A methionine at the very start of the target chain lay where the antibody's heavy and light chains met, in contact with both. The target was the small subunit of a bacterial NADH-dependent nitrite reductase, possibly one domain of it, and the binder was an antibody Fv. Every structure and binding outcome here was computed, not measured.

Target sequence: MAWYKITEVESIPSMGSRIVKIGEIEIAIFKTKDGSIFAINNICPHKQGKLSEGLVHENVVTCPLHNWDVDLASGEALGNDSGCTNVYESKIEDGLVYLNFITK

Starting design: VH: QVQLVQSGAEVKKPGASVKVSCKASGYTFTLGGFHWVRQAPGQGLEWMGYIEPDRDDASYHQNFKDRVTMTRDTSISTAYMELSRLRSDDTAVYYCARDLIIEGTIIPFLIWGQGTTVTVSS VL: DIVMSQSPSSLSASVGDRVTITCKSSQSVLYSLVGQNALAWYQQKPGKSPKLLIYWASTRASGVPDRFSGSGSGTDFTLTISSLQPEDFATYYCQQDYSDVTFGQGTKLEIK

Predicted starting complex, target first:
Amino acid sequence: MAWYKITEVESIPSMGSRIVKIGEIEIAIFKTKDGSIFAINNICPHKQGKLSEGLVHENVVTCPLHNWDVDLASGEALGNDSGCTNVYESKIEDGLVYLNFITK
Amino acid sequence: QVQLVQSGAEVKKPGASVKVSCKASGYTFTLGGFHWVRQAPGQGLEWMGYIEPDRDDASYHQNFKDRVTMTRDTSISTAYMELSRLRSDDTAVYYCARDLIIEGTIIPFLIWGQGTTVTVSS
Amino acid sequence: DIVMSQSPSSLSASVGDRVTITCKSSQSVLYSLVGQNALAWYQQKPGKSPKLLIYWASTRASGVPDRFSGSGSGTDFTLTISSLQPEDFATYYCQQDYSDVTFGQGTKLEIK
């Protein structure tokens, strides 16, 4: 299936996240102040922390372990850090969040 | 308890239509999608299509798209599959099945209805 | 459509045996972005609906005994029953949900 229905958008805390699991993989679904939704792999780019436990500010999450900033749209570490976590296409239709796991 | 309960067996003549119902309970009706799968006697499982219950949006397998209609009625938590212009090789058990998200975990085809036998004979 | 080919089509086994059923897909069913395979295994007994055993290739569904395990990735998948029990005699299907859903032709497991 291309699109998976996940949850109601209202169930995701503003400036926070919810976790969805696919097998062994956790995906964090973030909601920013303007109501935008971003879906990224929950593991910090250096694979040591969970981004869902981090501080969301603007379109960035700060990983709680080493204060790495990760851009929510790209999954890329910012500043002097390098690394990237996977991002997933998302949409909101009729108050519901959908995710797509197919490249392109 | 999450459940899918289907309508009873049907006997039809070639050229007729059949409409099978699938009543859902124990889970939010609008969140889990509904699949329809059939199984001819002694044969394997054949997927027919899928409907999103929160909106009028169905996707049909190419083999059925000109004869099948999938609908739902949210007021009674029921999904429907209608197959028209029946032929003898449409004789099968028809199943509904649901994708569910349980505690954040996506589980495809977790719950199946009991099946509805449709017999098409002259 | 993605063709799912199971092997063997049938087999006879005794209670306590280790049983292996394979499933090959005509193309990869791996969601590369999440590293998970859109592959499931079902058990079906005569006159009953299918029951989900394994999803995402290796994740056991709730209430399924731990003697059932799934493995594989991409195009080659295996269902293993480590110590066969009397209630395990059934037909087993693999299934992909990467594109339009297709099932394997089934493997009938009979008591010897």

Numbering runs sequentially along each chain and follows no antibody scheme. Binder residues are marked heavy or light.

In the starting model, heavy His35 and Tyr50 rested against that methionine, target Met1, while light CDR3 hydrogen-bonded to its backbone. Light CDR1, light CDR2 and heavy CDR3 covered a largely hydrophobic surface that included target Tyr4, Ile6, Ile22, Tyr88 and Phe101. Heavy CDR2 faced a charged patch made of target Lys5, Glu93 and Asp94. Each round was built on and compared with the current lead, initially the starting design.

## Round 1: light Y31V

Light Y31V, in CDR1, was predicted to be damaging and was not kept. The tyrosine had hydrogen-bonded to target Tyr4 and the Met1 backbone, with its ring against target Tyr4, Phe101 and Ile102. The variant could not be placed reliably on the target, but valine is short and has no hydroxyl, so it probably could neither fill that space nor replace the hydrogen bonds.

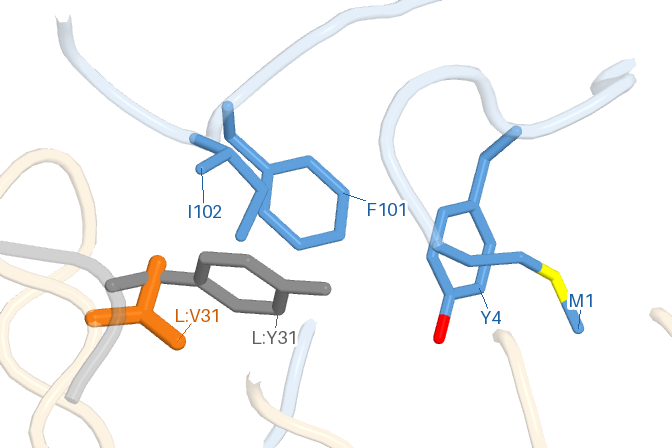
Light Y31V, with the old side chain in gray, the new one in orange, and target Met1, Tyr4, Phe101 and Ile102 in blue. Only one of the repeated predictions is pictured each time, with dashes for its possible hydrogen bonds; a bond that most other predictions lack is treated as absent in the text.

## Round 2: light D97E

Light D97E, in CDR3, gave a better predicted binder, which became the current lead. Aspartate had offered only a backbone hydrogen bond to target Met1. Glutamate kept that bond and also reached target Tyr4, lying against it and hydrogen-bonding to it, while neighboring light Tyr98 gained contact with target Ile102. Since the charge was unchanged, the extra methylene's reach was the likely benefit.

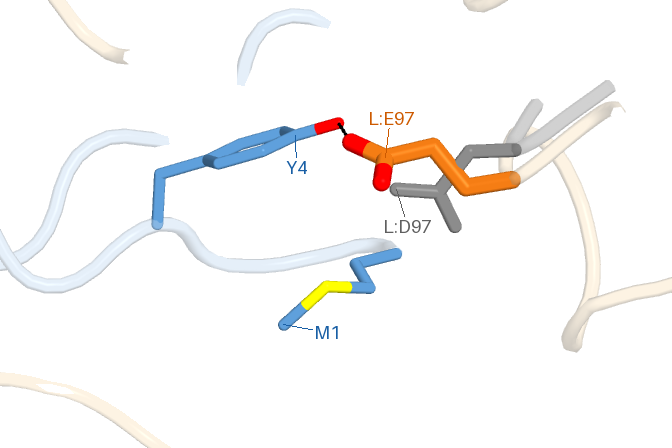
Light D97E beside target Met1 and Tyr4.

## Round 3: light V34W

Light V34W, in CDR1, was expected to reduce affinity greatly and was dropped. Valine had nestled among target Ile22, Tyr88 and Phe101. No dependable arrangement emerged for the tryptophan variant, which suggests that this hydrophobic recess had room for a small branched side chain but not for an indole.

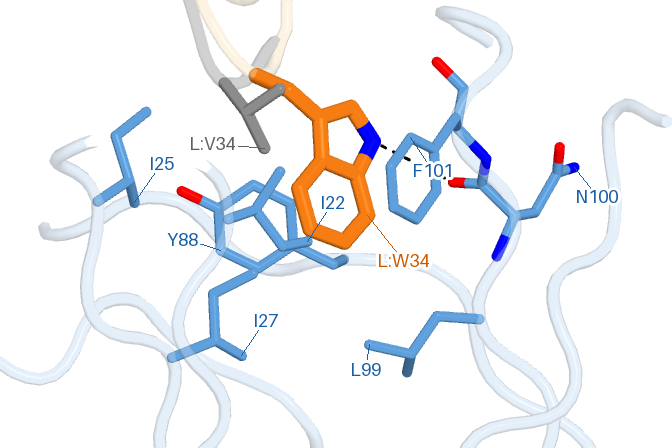
Light V34W among target Ile22, Ile25, Ile27, Tyr88 and Phe101.

## Round 4: light Y31V

Light Y31V, this time on the design carrying light Glu97, made a far poorer predicted binder and was discarded. The mutation again removed the ring that linked target Met1, Tyr4, Phe101 and Ile102, and the binding mode was again uncertain. The glutamate's added hold on target Tyr4 apparently could not stand in for the tyrosine.

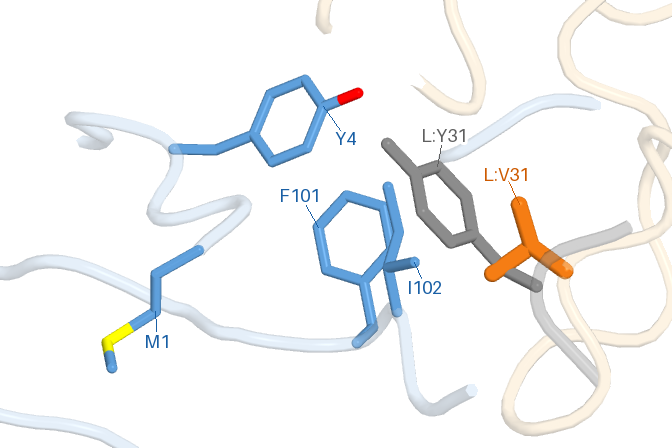
Light Y31V with target Met1, Tyr4, Phe101 and Ile102.

## Round 5: heavy L31R + light Y31E

Heavy L31R + light Y31E, one mutation in each CDR1, was predicted to be severely damaging, so the current lead stood. Heavy Leu31 had only grazed target Lys5, Glu8 and Leu96, whereas light Tyr31 had been closely engaged around target Tyr4 and Phe101. The variant's contacts were too uncertain to read. Putting a carboxylate against that aromatic surface seems the likelier cause, though the two mutations were not separated.

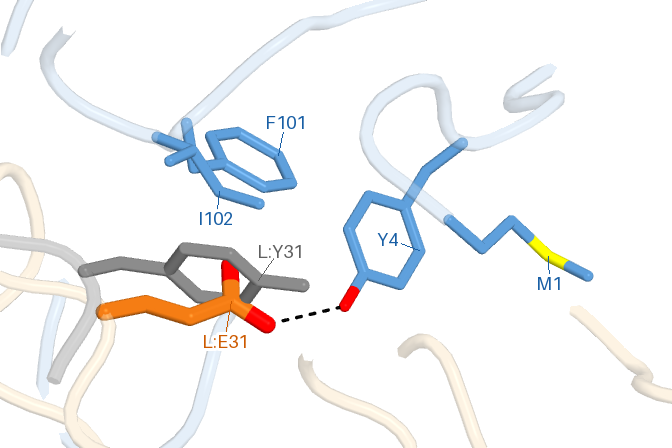
Light Y31E facing target Met1, Tyr4, Phe101 and Ile102.

## Round 6: light S32Y

Light S32Y, in CDR1, was predicted to be tolerated, with no clear gain, and was not carried forward. Serine had no consistent partner, and tyrosine merely brushed target Thr103. Nearby contacts were reshuffled: heavy Thr105 met target Lys21, heavy Ile106 traded target Phe101 for Ile22, and light Val34 lost target Ile22. The position appeared to lie at the rim, where a large ring fitted but added little.

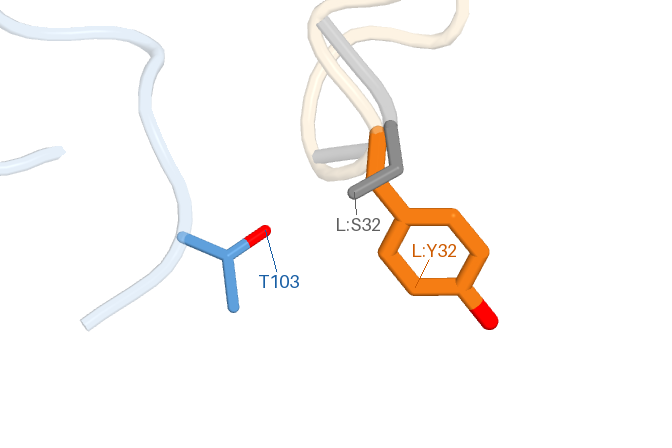
Light S32Y near target Thr103.

## Round 7: heavy D54E

Heavy D54E, in CDR2, was expected to enhance affinity and joined light D97E in the current lead. Like aspartate, glutamate formed a salt bridge with target Lys5, hydrogen-bonded to target Tyr98 and leaned on target Leu96. It also came into contact with target Asp94, although their like charges remained close. The longer, more flexible side chain may have fitted this patch more comfortably, but the contacts changed too little to be sure.

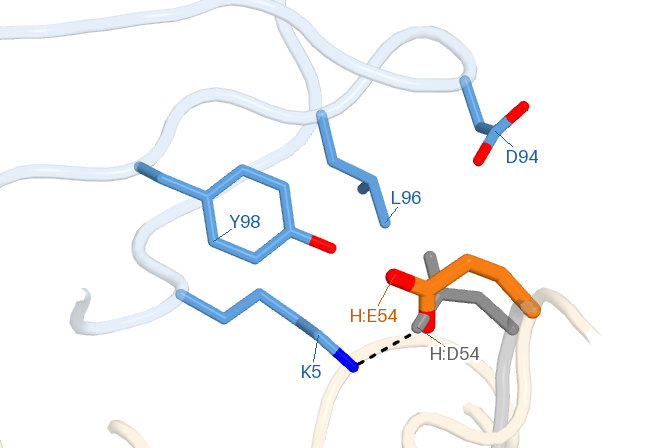
Heavy D54E with target Lys5, Asp94, Leu96 and Tyr98.

## Round 8: heavy G32N

Heavy G32N, in CDR1, produced a poorer predicted binder and was set aside. Glycine had scarcely reached target Lys5, whereas asparagine hydrogen-bonded to its backbone. Heavy Leu31 also gained a hydrogen bond to that lysine through its own backbone, while losing contact with target Thr7. These contacts do not readily explain the result. Possibly the loop favored a shape that glycine adopts more easily.

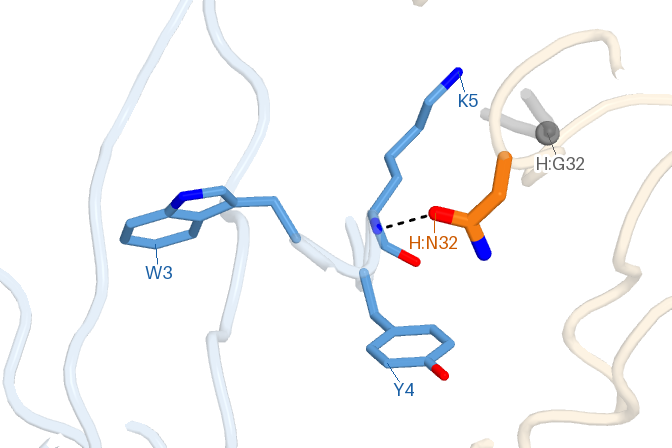
Heavy G32N near target Trp3, Tyr4 and Lys5, with the old binder laid onto the new pose.

## Round 9: light Y31L + Y98A

Light Y31L + Y98A was expected to reduce affinity sharply, and neither mutation was kept. Light Tyr31 had bonded to target Met1 and Tyr4, while light Tyr98, in CDR3, had paired backbones with target Met1 and touched target Ile102. The variant yielded no trustworthy complex. Leucine is hydrophobic but lacks the ring and hydroxyl, and alanine removes most of a side chain, so either could have contributed.

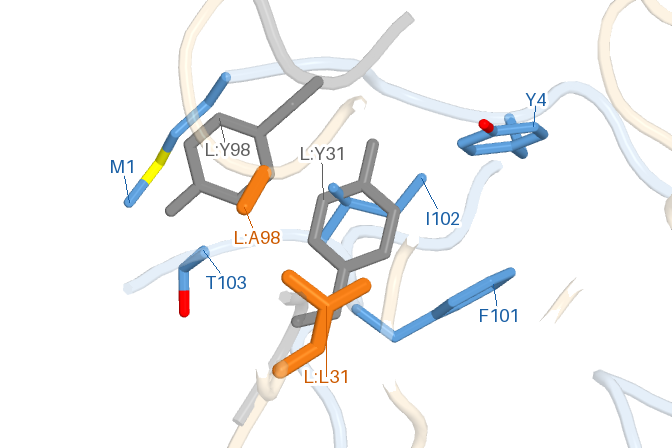
Light Y31L + Y98A with target Met1, Tyr4, Phe101, Ile102 and Thr103.

## Round 10: heavy Y50L + light W56I

Heavy Y50L + light W56I, one mutation in each CDR2, gave a much poorer predicted binder and left the current lead in place. Heavy Tyr50 had lain against target Met1, and light Trp56 had covered target Tyr4, Ile22 and Gly23. The variant's position on the target was unresolved. Smaller aliphatic side chains probably could not cover the same surface as the rings, though the cost of each mutation alone is unknown.

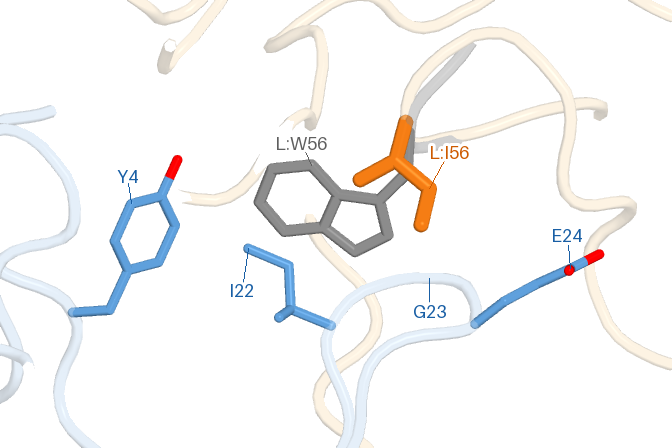
Light W56I near target Tyr4, Ile22, Gly23 and Glu24, with the variant laid onto the earlier design's pose.

## Round 11: light Y31F + L33G

Light Y31F + L33G, both in CDR1, was predicted to be highly damaging and was rejected. Phenylalanine still touched target Phe101 and Ile102, but lost the hydrogen bonds to target Met1 and Tyr4 along with the ring contact to Tyr4. Light Glu97 also stopped lying against that target tyrosine.

Light Leu33 had made a backbone hydrogen bond to target Asn86 and rested on target Asn86, Tyr88, Thr103 and Lys104. Glycine offered only a backbone hydrogen bond to target Tyr88. A contact gained between heavy Ile106 and target Ile22 did not compensate. Both the missing hydroxyl and the missing leucine side chain are plausible causes.

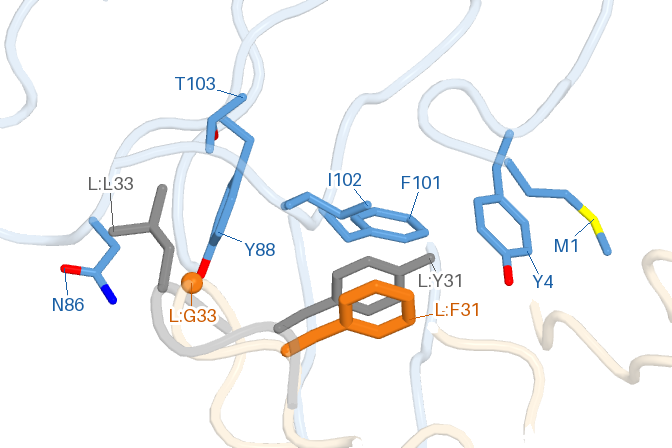
Light Y31F + L33G with target Met1, Tyr4, Asn86, Tyr88, Phe101, Ile102 and Thr103.

## Round 12: heavy G104E

Heavy G104E, in CDR3, left predicted affinity about the same and was not adopted. Glutamate preserved glycine's main-chain hydrogen bond with target Lys21 and added contact with target Ile19. Heavy Thr105 and Ile106 picked up target Lys21 and Ile22, respectively, while target Asp94 lost its contact with heavy Glu54 and its salt bridge with heavy Arg55. The position seemed to work mainly through its backbone, leaving some freedom in the side chain.

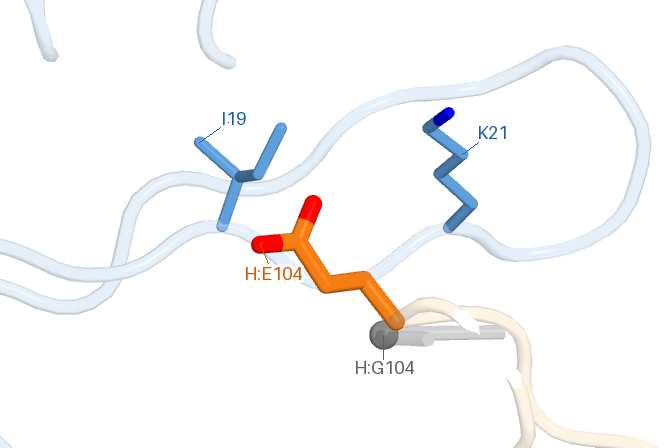
Heavy G104E beside target Ile19 and Lys21.

## Round 13: heavy T30D + I101E

Heavy T30D + I101E, in CDR1 and CDR3, was expected to reduce affinity and was not kept. Heavy Thr30 had hydrogen-bonded through its backbone to target Lys5, which aspartate only skimmed. Heavy Ile101 had touched target Ile6, whereas glutamate, a poor match for a hydrophobic neighbor, found no lasting partner.

Elsewhere, light Leu33 gained contacts with target Phe101 and Ile102, but heavy Tyr50 left target Met1, heavy Glu54 left target Asp94, and heavy Arg55 lost its salt bridge to target Glu93. The heavy chain's grip appeared to loosen, for which either mutation might be responsible.

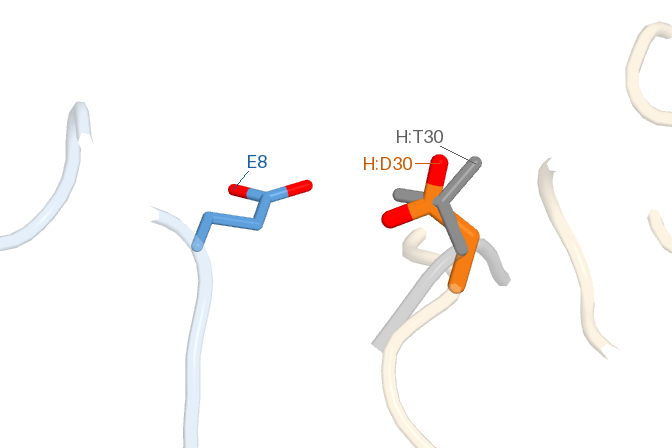
Heavy T30D near target Glu8, with the old binder laid onto the new pose.

## Round 14: heavy L31D + F109G

Heavy L31D + F109G, in CDR1 and CDR3, was predicted to be advantageous, and both mutations entered the current lead. Leucine had rested on target Thr7, while aspartate lightly touched target Lys5. Neither residue at heavy position 109 engaged the target consistently. Heavy Ile106 gained target Ile22, but contacts disappeared between heavy Glu54 and target Asp94, heavy Ile101 and target Ile6, and light Gln36 and target Ile25.

The contacts do not account for the improvement. A negative charge near target Lys5 may have helped, or glycine may have let heavy CDR3 settle differently, but neither mutation was tested alone.

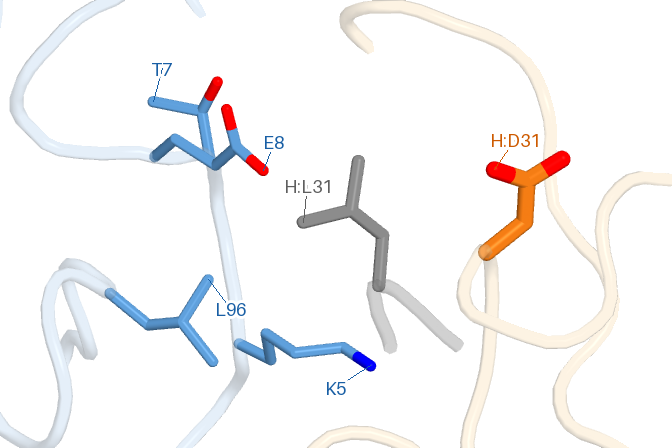
Heavy L31D with target Lys5, Thr7, Glu8 and Leu96.

## Round 15: light E97D

Light E97D, which restored the starting residue in CDR3, made a far poorer predicted binder, so glutamate stayed. Glutamate had lain against target Met1 and Tyr4 and hydrogen-bonded to both, whereas aspartate hardly reached Tyr4 and no longer engaged Met1. Heavy Ile106 also lost target Ile22. Together with round 2, this suggested that a negative charge here was not enough without the length to reach target Tyr4.

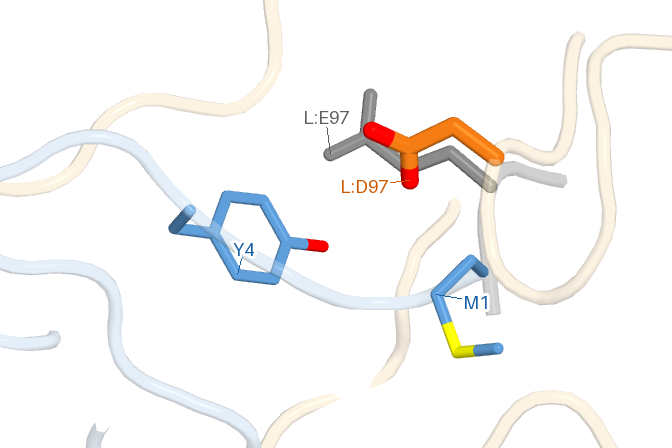
Light E97D beside target Met1 and Tyr4.

## Round 16: light E97M

Light E97M was predicted to be strongly damaging and was not retained. Methionine kept the backbone pairing and contact with target Met1, but it no longer lay against target Tyr4 and hydrogen-bonded to it only through the binder's backbone. Heavy Pro108 met target Tyr4, and light Leu33 gained a backbone bond to target Tyr88. However, heavy Gly104 and Ile106 lost their main-chain bonds with target Lys21, and heavy Ile106 left target Ile6. Length without a carboxylate thus seemed insufficient too, with effects that spread to heavy CDR3.

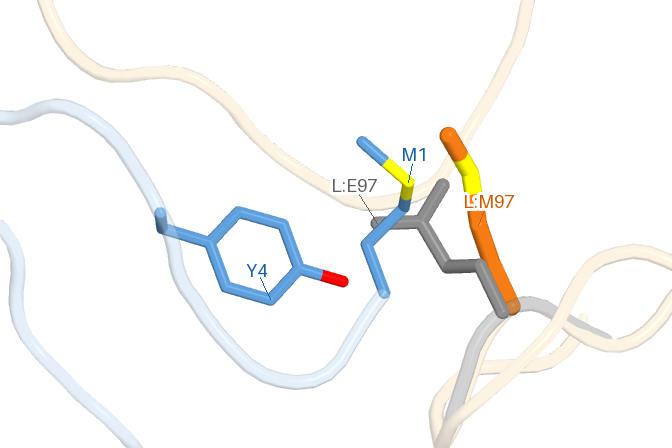
Light E97M beside target Met1 and Tyr4.

## The resulting design

The best of the series was the design from round 14, carrying heavy L31D + D54E + F109G and light D97E. It was a far better predicted binder than the start, and its interface was modelled with confidence.

Final design: VH: QVQLVQSGAEVKKPGASVKVSCKASGYTFTDGGFHWVRQAPGQGLEWMGYIEPERDDASYHQNFKDRVTMTRDTSISTAYMELSRLRSDDTAVYYCARDLIIEGTIIPGLIWGQGTTVTVSS VL: DIVMSQSPSSLSASVGDRVTITCKSSQSVLYSLVGQNALAWYQQKPGKSPKLLIYWASTRASGVPDRFSGSGSGTDFTLTISSLQPEDFATYYCQQEYSDVTFGQGTKLEIK

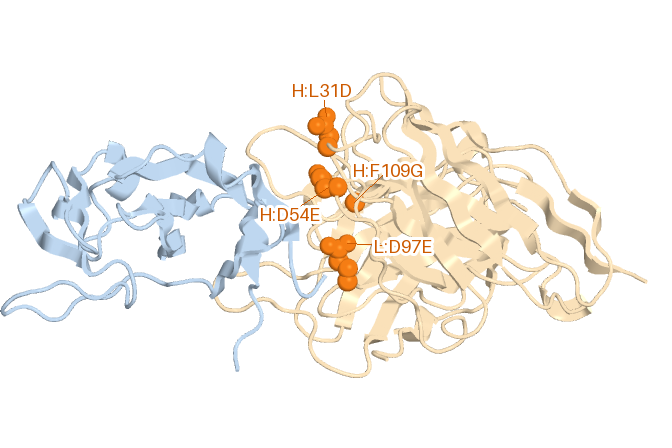
The whole final complex, with the target in pale blue, the binder in pale orange, and side chains that differ from the start as orange spheres.

## What the target wants from a binder

Around target Met1 and Tyr4, the predictions favored side chains that combined close contact with hydrogen bonding. At light position 97 that meant glutamate, preferred over both the shorter aspartate and the uncharged methionine. At light position 31 it meant tyrosine: every variant lacking it fared worse, although only valine was tested alone.

On the hydrophobic surface around target Ile22, Tyr88 and Phe101, the favored design used aliphatic residues: a compact valine at light 34, leucine at light 33 and isoleucine at heavy 106. Heavy Gly104 and Ile106 paired their backbones with target Lys21, and the rings of heavy Tyr50 and light Trp56 covered target Met1 and Ile22. At the charged patch, glutamate was preferred to aspartate at heavy 54, opposite target Lys5, while heavy Arg55 bridged to target Glu93 and Asp94. Heavy Asp31 and Gly109 were favored as a pair, for unclear reasons.

The predictions argued against tryptophan at light 34, asparagine in place of heavy Gly32, shrinking heavy Tyr50 and light Trp56 together, and placing acids at both heavy 30 and 101. Larger side chains at light 32 and heavy 104 were tolerated but brought no predicted gain in affinity.